User: What surface does this minibinder cover on its target, an ArsC family protein from unclassified Bacteriovorax?

Target: MEYIIWGVGNDDQIGKLIDILNEFEIEVEFRDFRDHPPEFEDLQKWGEFEGEEFPINLRSTFFKKNKKNYDKLNTAKKAEWLARNYHVISRPIIEDGNGEVLSIGGRPERLLKTVFNLNLRDLDF

Starting binder: MSRRSRGMRIPRRVVDKIIDRYGPDALAAVRARIIEAESRDPRSNALLDAIYLDVRAEMRARGLLR

Modelled complex:
Amino acid sequence: MEYIIWGVGNDDQIGKLIDILNEFEIEVEFRDFRDHPPEFEDLQKWGEFEGEEFPINLRSTFFKKNKKNYDKLNTAKKAEWLARNYHVISRPIIEDGNGEVLSIGGRPERLLKTVFNLNLRDLDF
Amino acid sequence: MSRRSRGMRIPRRVVDKIIDRYGPDALAAVRARIIEAESRDPRSNALLDAIYLDVRAEMRARGLLR
């Protein structure tokens, strides 16, 4: 596999991204947080990519409501909490085949351009 | 069989759409886009180059080139 994409499988934006990549025959493995809860090491790696402890979407209303309780948890318990509450994890997460992080977050059009060198504007004739 | 140098395959529907829209002018339309892209960034645009090659190949297959 040349790429790994993490997210939640019912996310329309992630589905759109994957459909376009498949159309261009770009080989990706999709990892759904619902079926593949991230390990502590995954979460730590992603957080480091963003300059944070863990890769949290801070705009999530659910996270904002739980932030006070989350902040009291030690690091191991924060990771367990995030694995259970995966909707708050910044997504999609794109890795190369070696597990190196290429990108976290963003809309499909930007990701196609910046990670996959597919500027959709170049297809609009 | 293509070696690694091409890399990118243009979906047939994209090629067909360009030819359907521009007819005999399809290659001129793609060339104009390439020239425009080069005026903004002189580095080559691999996607547009692949589009040009695939449109040209399909137009030849259809008998639409001179």

Advisor: It covers the target's C-terminal stretch, from Leu118 to Phe125, and a neighbouring patch at Glu23 and Phe24. Side chains from three binder helices gather around Phe125, the target's last residue. All structures and outcomes discussed here are computed predictions, with no experimental measurement behind them.

User: The first trial changes binder Ile10 to Val and Arg21 to Glu. What happens?

Advisor: It is a predicted loss, so the starting design remains the incumbent, the best so far and the basis of the next trial. Ile10 grazes target Phe24, while Arg21 lies against Phe125 and hydrogen-bonds to its backbone. The variant cannot be placed reliably. Glutamate may be repelled by the target's acidic tail.

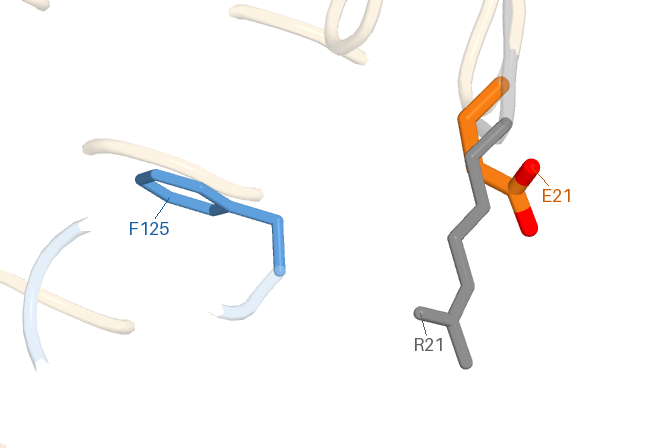
Binder Arg21 to Glu beside target Phe125, with the old side chain gray, the new one orange and the target blue. Dashes in these pictures mark polar contacts in a single prediction; a bond that most other predictions lack is treated as absent in the text.

User: What about Arg6 to Asn, Arg21 to Lys, Tyr22 to Phe and Ser44 to Lys?

Advisor: This scores above the start and becomes the incumbent. Lys21 preserves both of arginine's interactions with target Phe125, and Phe22 keeps the ring contact while giving up tyrosine's hydrogen bond. Binder Leu48 loses touch with Phe125, and positions 6 and 44 have no steady partner before or after. These contacts do not explain the gain.

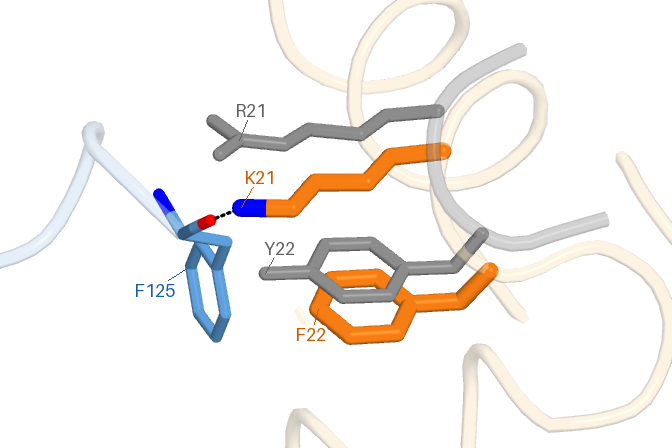
Arg21 to Lys and Tyr22 to Phe, beside target Phe125.

User: And Ile18 to Arg with Asn45 to Trp?

Advisor: The predicted loss is large. In the incumbent, Ile18 rests against target Phe125 and Asn45 hydrogen-bonds to Asp122; the variant has no dependable placement. A charge beside the aromatic ring or a bulky indole beside the aspartate could be responsible.

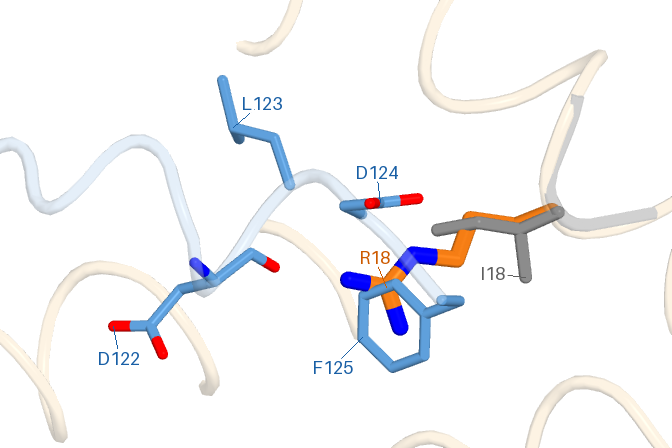
Ile18 to Arg, overlaid on the incumbent's pose near target Asp122 through Phe125.

User: How do Arg13 to Gly and Leu47 to Val fare?

Advisor: They are predicted to be harmful. Glycine forfeits the salt bridge and packing with target Glu23. Val47 still meets Leu118 but trades Leu123 for Asp122. New contacts, from binder Leu48 to Phe125 and binder Ile51 to Leu123, apparently fail to compensate.

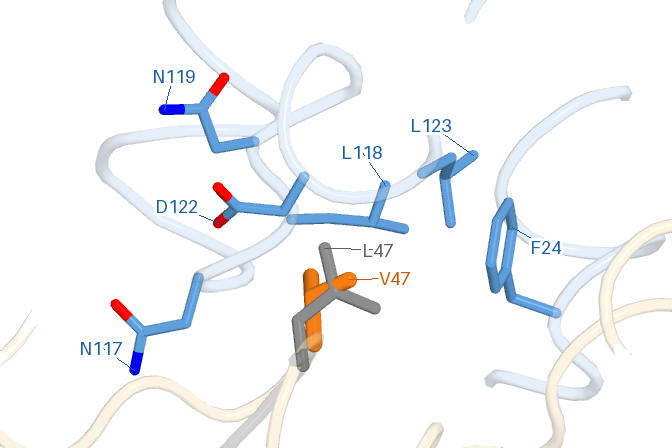
Leu47 to Val, with target Leu118, Asp122 and Leu123.

User: What follows from Val14 to Ile, Phe22 to Tyr, Arg33 to Lys and Leu47 to Gly?

Advisor: The predicted effect is negative. Gly47 only skims target Leu118 and Leu123, where leucine sits snugly. Ile14 makes scant contact, Tyr22 stays against Phe125, and Lys33 keeps arginine's contacts while adding Asp122. The binder shifts, gaining backbone hydrogen bonds to target Phe24 and Asn117 and a salt bridge to Asp122, but the lost hydrophobic packing may outweigh them.

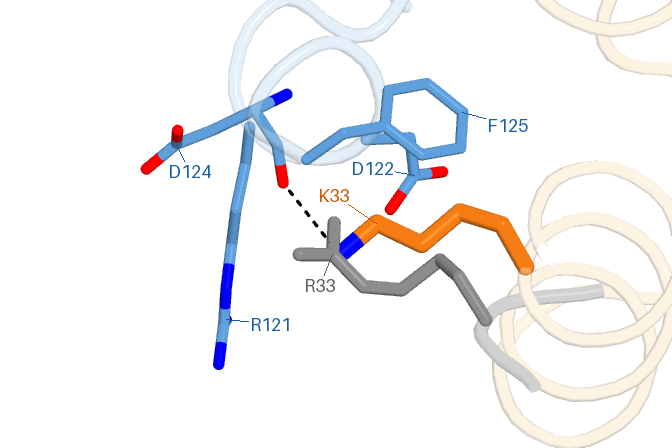
Arg33 to Lys, with target Asp122, Asp124 and Phe125.

User: What about Arg9 to Glu and Val14 to Tyr?

Advisor: The pair scores about level with the incumbent, which stays. Glu9 loses arginine's salt bridge to target Glu25. Tyr14 reaches further than valine, hydrogen-bonding to Glu23 and lying against Phe24 and Leu123. The two effects may cancel.

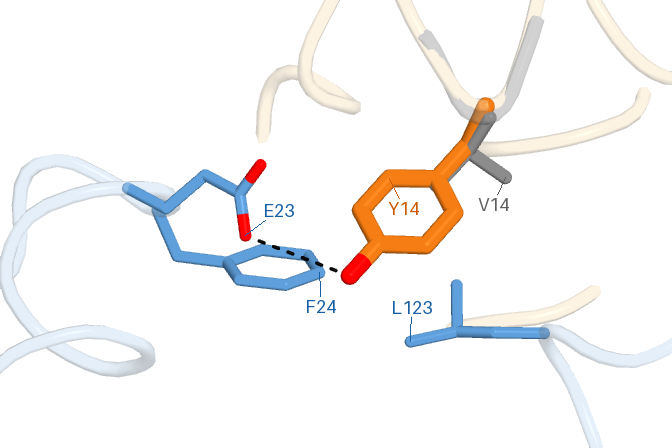
Val14 to Tyr, with target Glu23, Phe24 and Leu123.

User: And Pro11 to Leu, Ile18 to Ala, Glu38 to Ala and Leu47 to Arg?

Advisor: They are predicted to destabilize the complex severely, leaving its arrangement uncertain. Glu38 has no steady partner, but Pro11 covers target Glu23 and Phe24, Ile18 meets Phe125, and Leu47 spans Leu118 and Leu123. Disturbing all these areas together is probably too much.

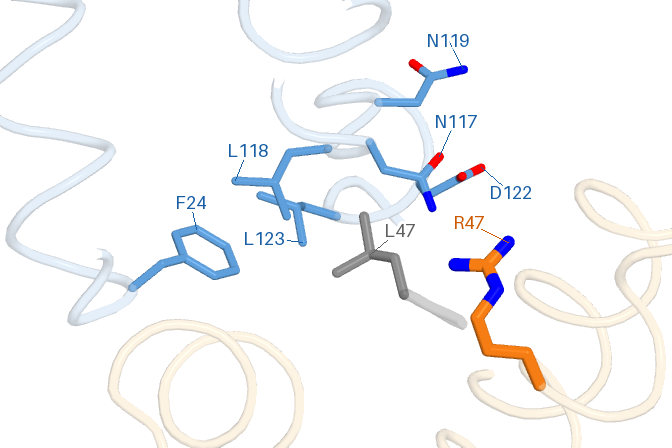
Leu47 to Arg, overlaid on the incumbent's pose near target Leu118 and Leu123.

User: How does Arg33 to Leu with Asn45 to Gln compare?

Advisor: It scores far below the incumbent, and no trustworthy binding mode emerges. Arg33 flanks target Phe125 and hydrogen-bonds to the Asp124 backbone, a bond leucine's side chain cannot make. The longer glutamine might also upset Asn45's bond to target Asp122.

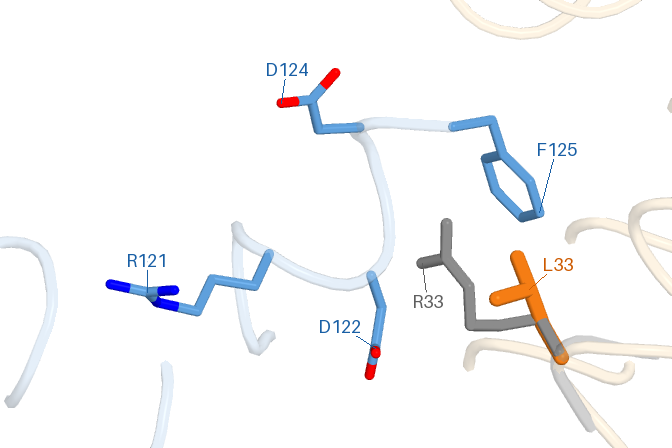
Arg33 to Leu, overlaid on the incumbent's pose near target Asp124 and Phe125.

User: What do Phe22 to Trp and Val30 to Leu do?

Advisor: Their predicted effect is strongly negative. Both original residues touch target Phe125, and the variant cannot be positioned with confidence. The replacements are hydrophobic but larger, so they may crowd the space the ring needs.

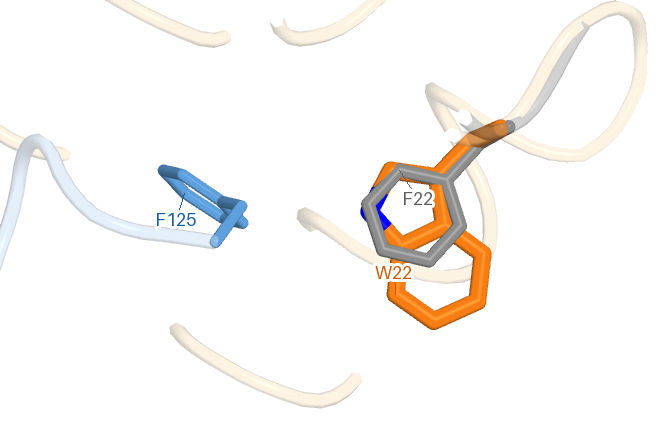
Phe22 to Trp, overlaid on the incumbent's pose near target Phe125.

User: And Arg13 to Lys with Val14 to Leu?

Advisor: That is a predicted loss. Lys13 retains the salt bridge to target Glu23 without arginine's packing, while Leu14, like valine, only brushes Leu123. Charge alone may not be all that arginine supplies.

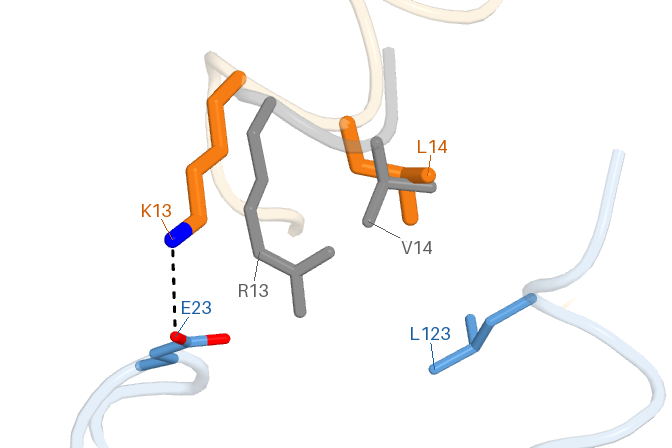
Arg13 to Lys and Val14 to Leu, with target Glu23 and Leu123.

User: What about Ala29 to Leu and Ala46 to Asp?

Advisor: The variant scores below the incumbent. Leu29 makes fuller contact with target Phe125 than alanine does, but binder Lys21 loses its packing there, suggesting competition for space. Position 46 remains at the fringe of target Asn117.

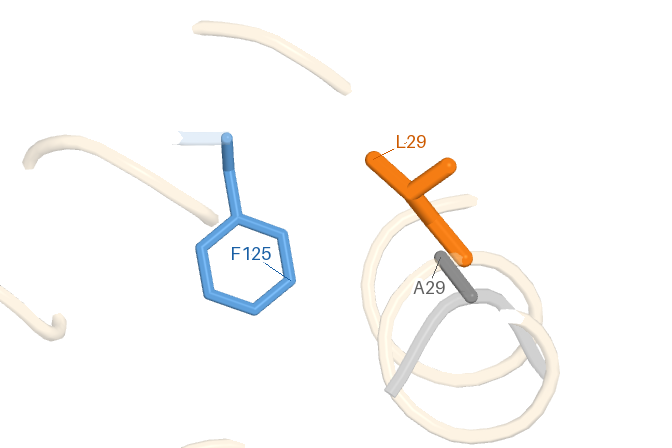
Ala29 to Leu, beside target Phe125.

User: How do Val14 to Ile, Lys17 to Arg, Ile18 to Ala and Phe22 to Tyr fare?

Advisor: Together they are predicted to be harmful. Two marginal positions gain contacts: Ile14 settles against target Phe24 and Leu123, and Arg17 hydrogen-bonds to the Leu123 backbone. Ala18 and Tyr22 still meet Phe125, though alanine presumably covers less of it than isoleucine.

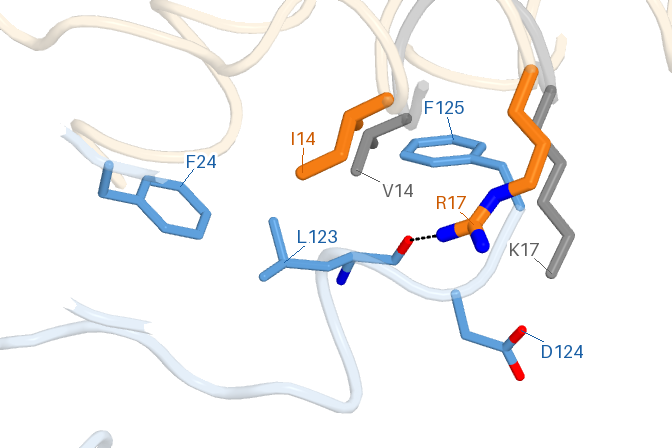
Val14 to Ile and Lys17 to Arg, with target Phe24, Leu123 and Asp124.

User: And Leu48 to Tyr with Ile51 to Arg?

Advisor: A large predicted loss results, without a credible docked arrangement. In the incumbent, Leu48 leans on target Asp122 and Ile51 on Phe125. Added bulk and a partly buried charge would plausibly disrupt that fit.

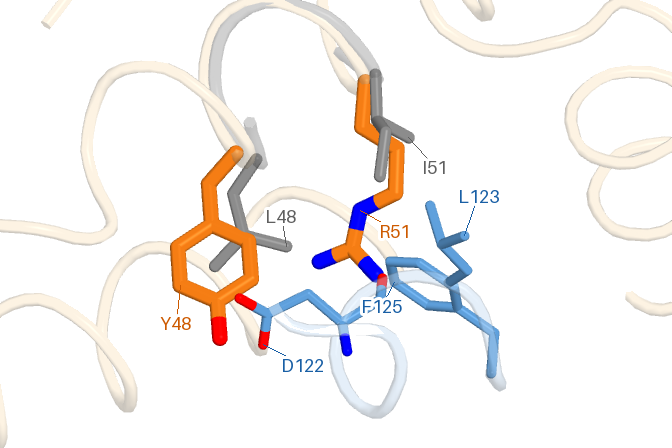
Leu48 to Tyr and Ile51 to Arg, overlaid on the incumbent's pose near target Asp122, Leu123 and Phe125.

User: What about Ile18 to Val and Leu48 to Gln?

Advisor: These mutations are predicted to destabilize the complex greatly. The original side chains contact target Phe125 and Asp122, respectively; the new contacts are uncertain. Shortening one and making the other polar may erode the hydrophobic seat for the target's tail.

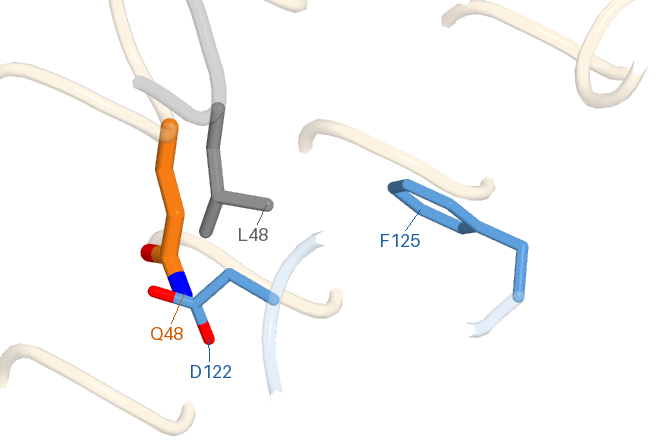
Leu48 to Gln, with target Asp122 and Phe125.

User: What happens with Asn45 to Lys and Ile51 to Val?

Advisor: This is a predicted gain, and both mutations join the incumbent. Val51 keeps the contact with target Phe125. Lys45 gives up the hydrogen bond to Asp122, and binder Leu48 also leaves that residue. Meanwhile, binder Lys44 comes against Asp122, and binder Arg43 touches and hydrogen-bonds to Asn117. The benefit may come from this rearrangement along the third helix.

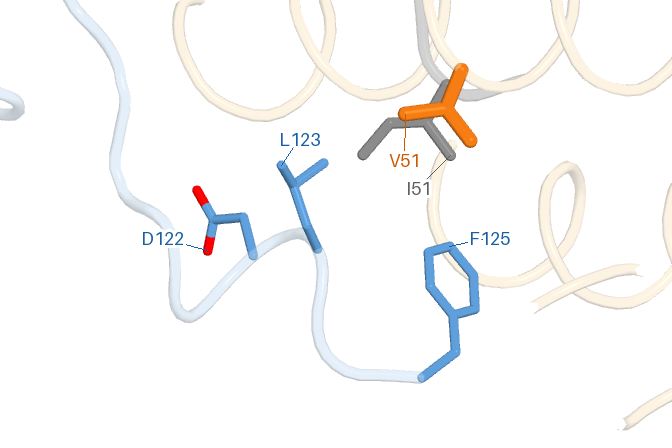
Ile51 to Val, with target Asp122, Leu123 and Phe125.

User: And Ser5 to Pro with Arg43 to Gln?

Advisor: The pair is predicted to be helpful and is carried forward. Gln43 preserves arginine's interactions with target Asn117. Position 5 still has no steady partner, but neighbouring Asn6 now hydrogen-bonds to target Tyr3 and nestles against Tyr3 and Ile26. Proline may steady the loop, although neither mutation is tested alone.

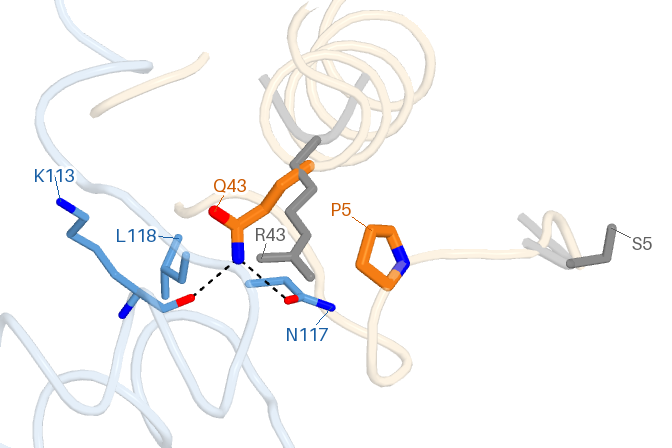
Arg43 to Gln and Ser5 to Pro, with target Lys113, Asn117 and Leu118.

User: What about Asn6 to Met, Gly7 to Asn, Arg9 to Lys and Ile10 to Tyr?

Advisor: This scores far below the incumbent, with no reliable placement. Beforehand, Asn6 hydrogen-bonds to target Tyr3 and the Phe116 backbone, Gly7 grazes Glu25, Arg9 pairs backbones with Phe24, and Ile10 rests on Phe24. The replacements may remove polar anchors and distort the loop.

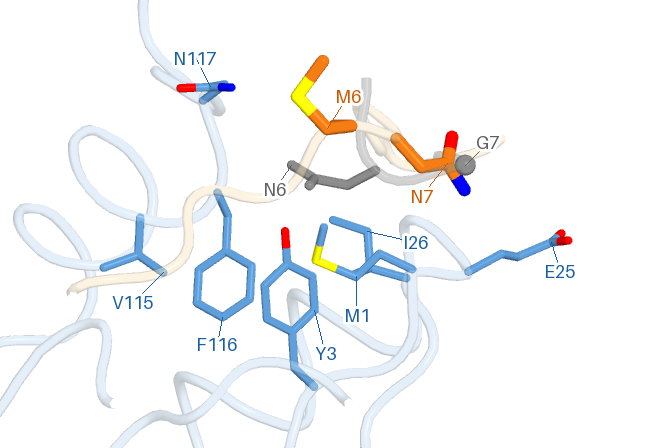
Asn6 to Met and Gly7 to Asn, overlaid on the incumbent's pose near target Tyr3, Glu25, Ile26 and Phe116.

User: How do Arg13 to Tyr, Lys21 to Met, Ala29 to Val and Arg33 to Met compare?

Advisor: The predicted effect is negative. Tyr13 loses the salt bridge to target Glu23. Both methionines touch Phe125 but drop the hydrogen bonds to the Phe125 and Asp124 backbones. Binder Val29 and Val51 lose contact with Phe125, and Lys44 loses its salt bridge to Asp122. Packing alone seems a poor substitute for these polar interactions.

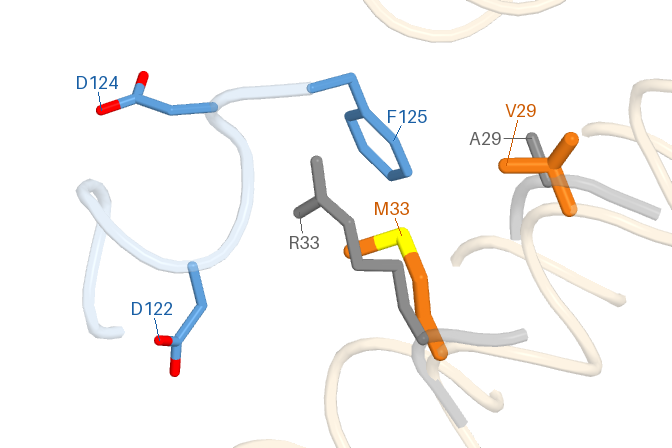
Arg33 to Met and Ala29 to Val, with target Asp122, Asp124 and Phe125.

User: Which design is best overall?

Advisor: The incumbent carrying Pro5, Asn6, Lys21, Phe22, Gln43, Lys44, Lys45 and Val51 scores far above the start, and its interface is predicted with confidence.

Final binder: MSRRPNGMRIPRRVVDKIIDKFGPDALAAVRARIIEAESRDPQKKALLDAVYLDVRAEMRARGLLR

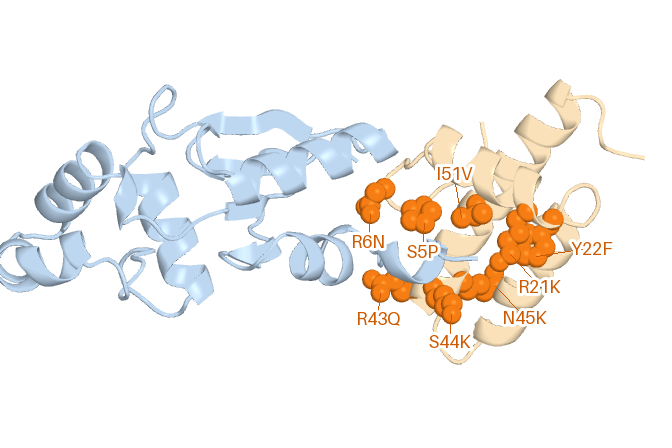
The final complex, with the target pale blue, the binder pale orange and side chains that differ from the start as orange spheres.

User: What does this target want from a binder?

Advisor: Because the mutations come in groups, individual roles are inferences. The predictions favor a fitted hydrophobic pocket for target Phe125, lined by binder Ile18, Phe22, Val30, Leu48 and Val51. At its rim, they favor positively charged hydrogen-bond donors at 21 and 33, reaching the backbone of the target's tail.

Binder Leu47 covers target Leu118 and Leu123, while binder Met8, Ile10 and Pro11 supply nonpolar surface for Phe24, whose backbone pairs with binder Arg9. Around the edges, binder Arg13 and Lys44 form salt bridges with Glu23 and Asp122, and the amides of binder Asn6 and Gln43 hydrogen-bond to Tyr3 and Asn117.

The predictions argue against adding bulk or charge inside the pocket, shrinking Ile18 or Leu47, removing the positive charges at 13, 21 and 33, or rewriting the loop from 6 to 10 wholesale.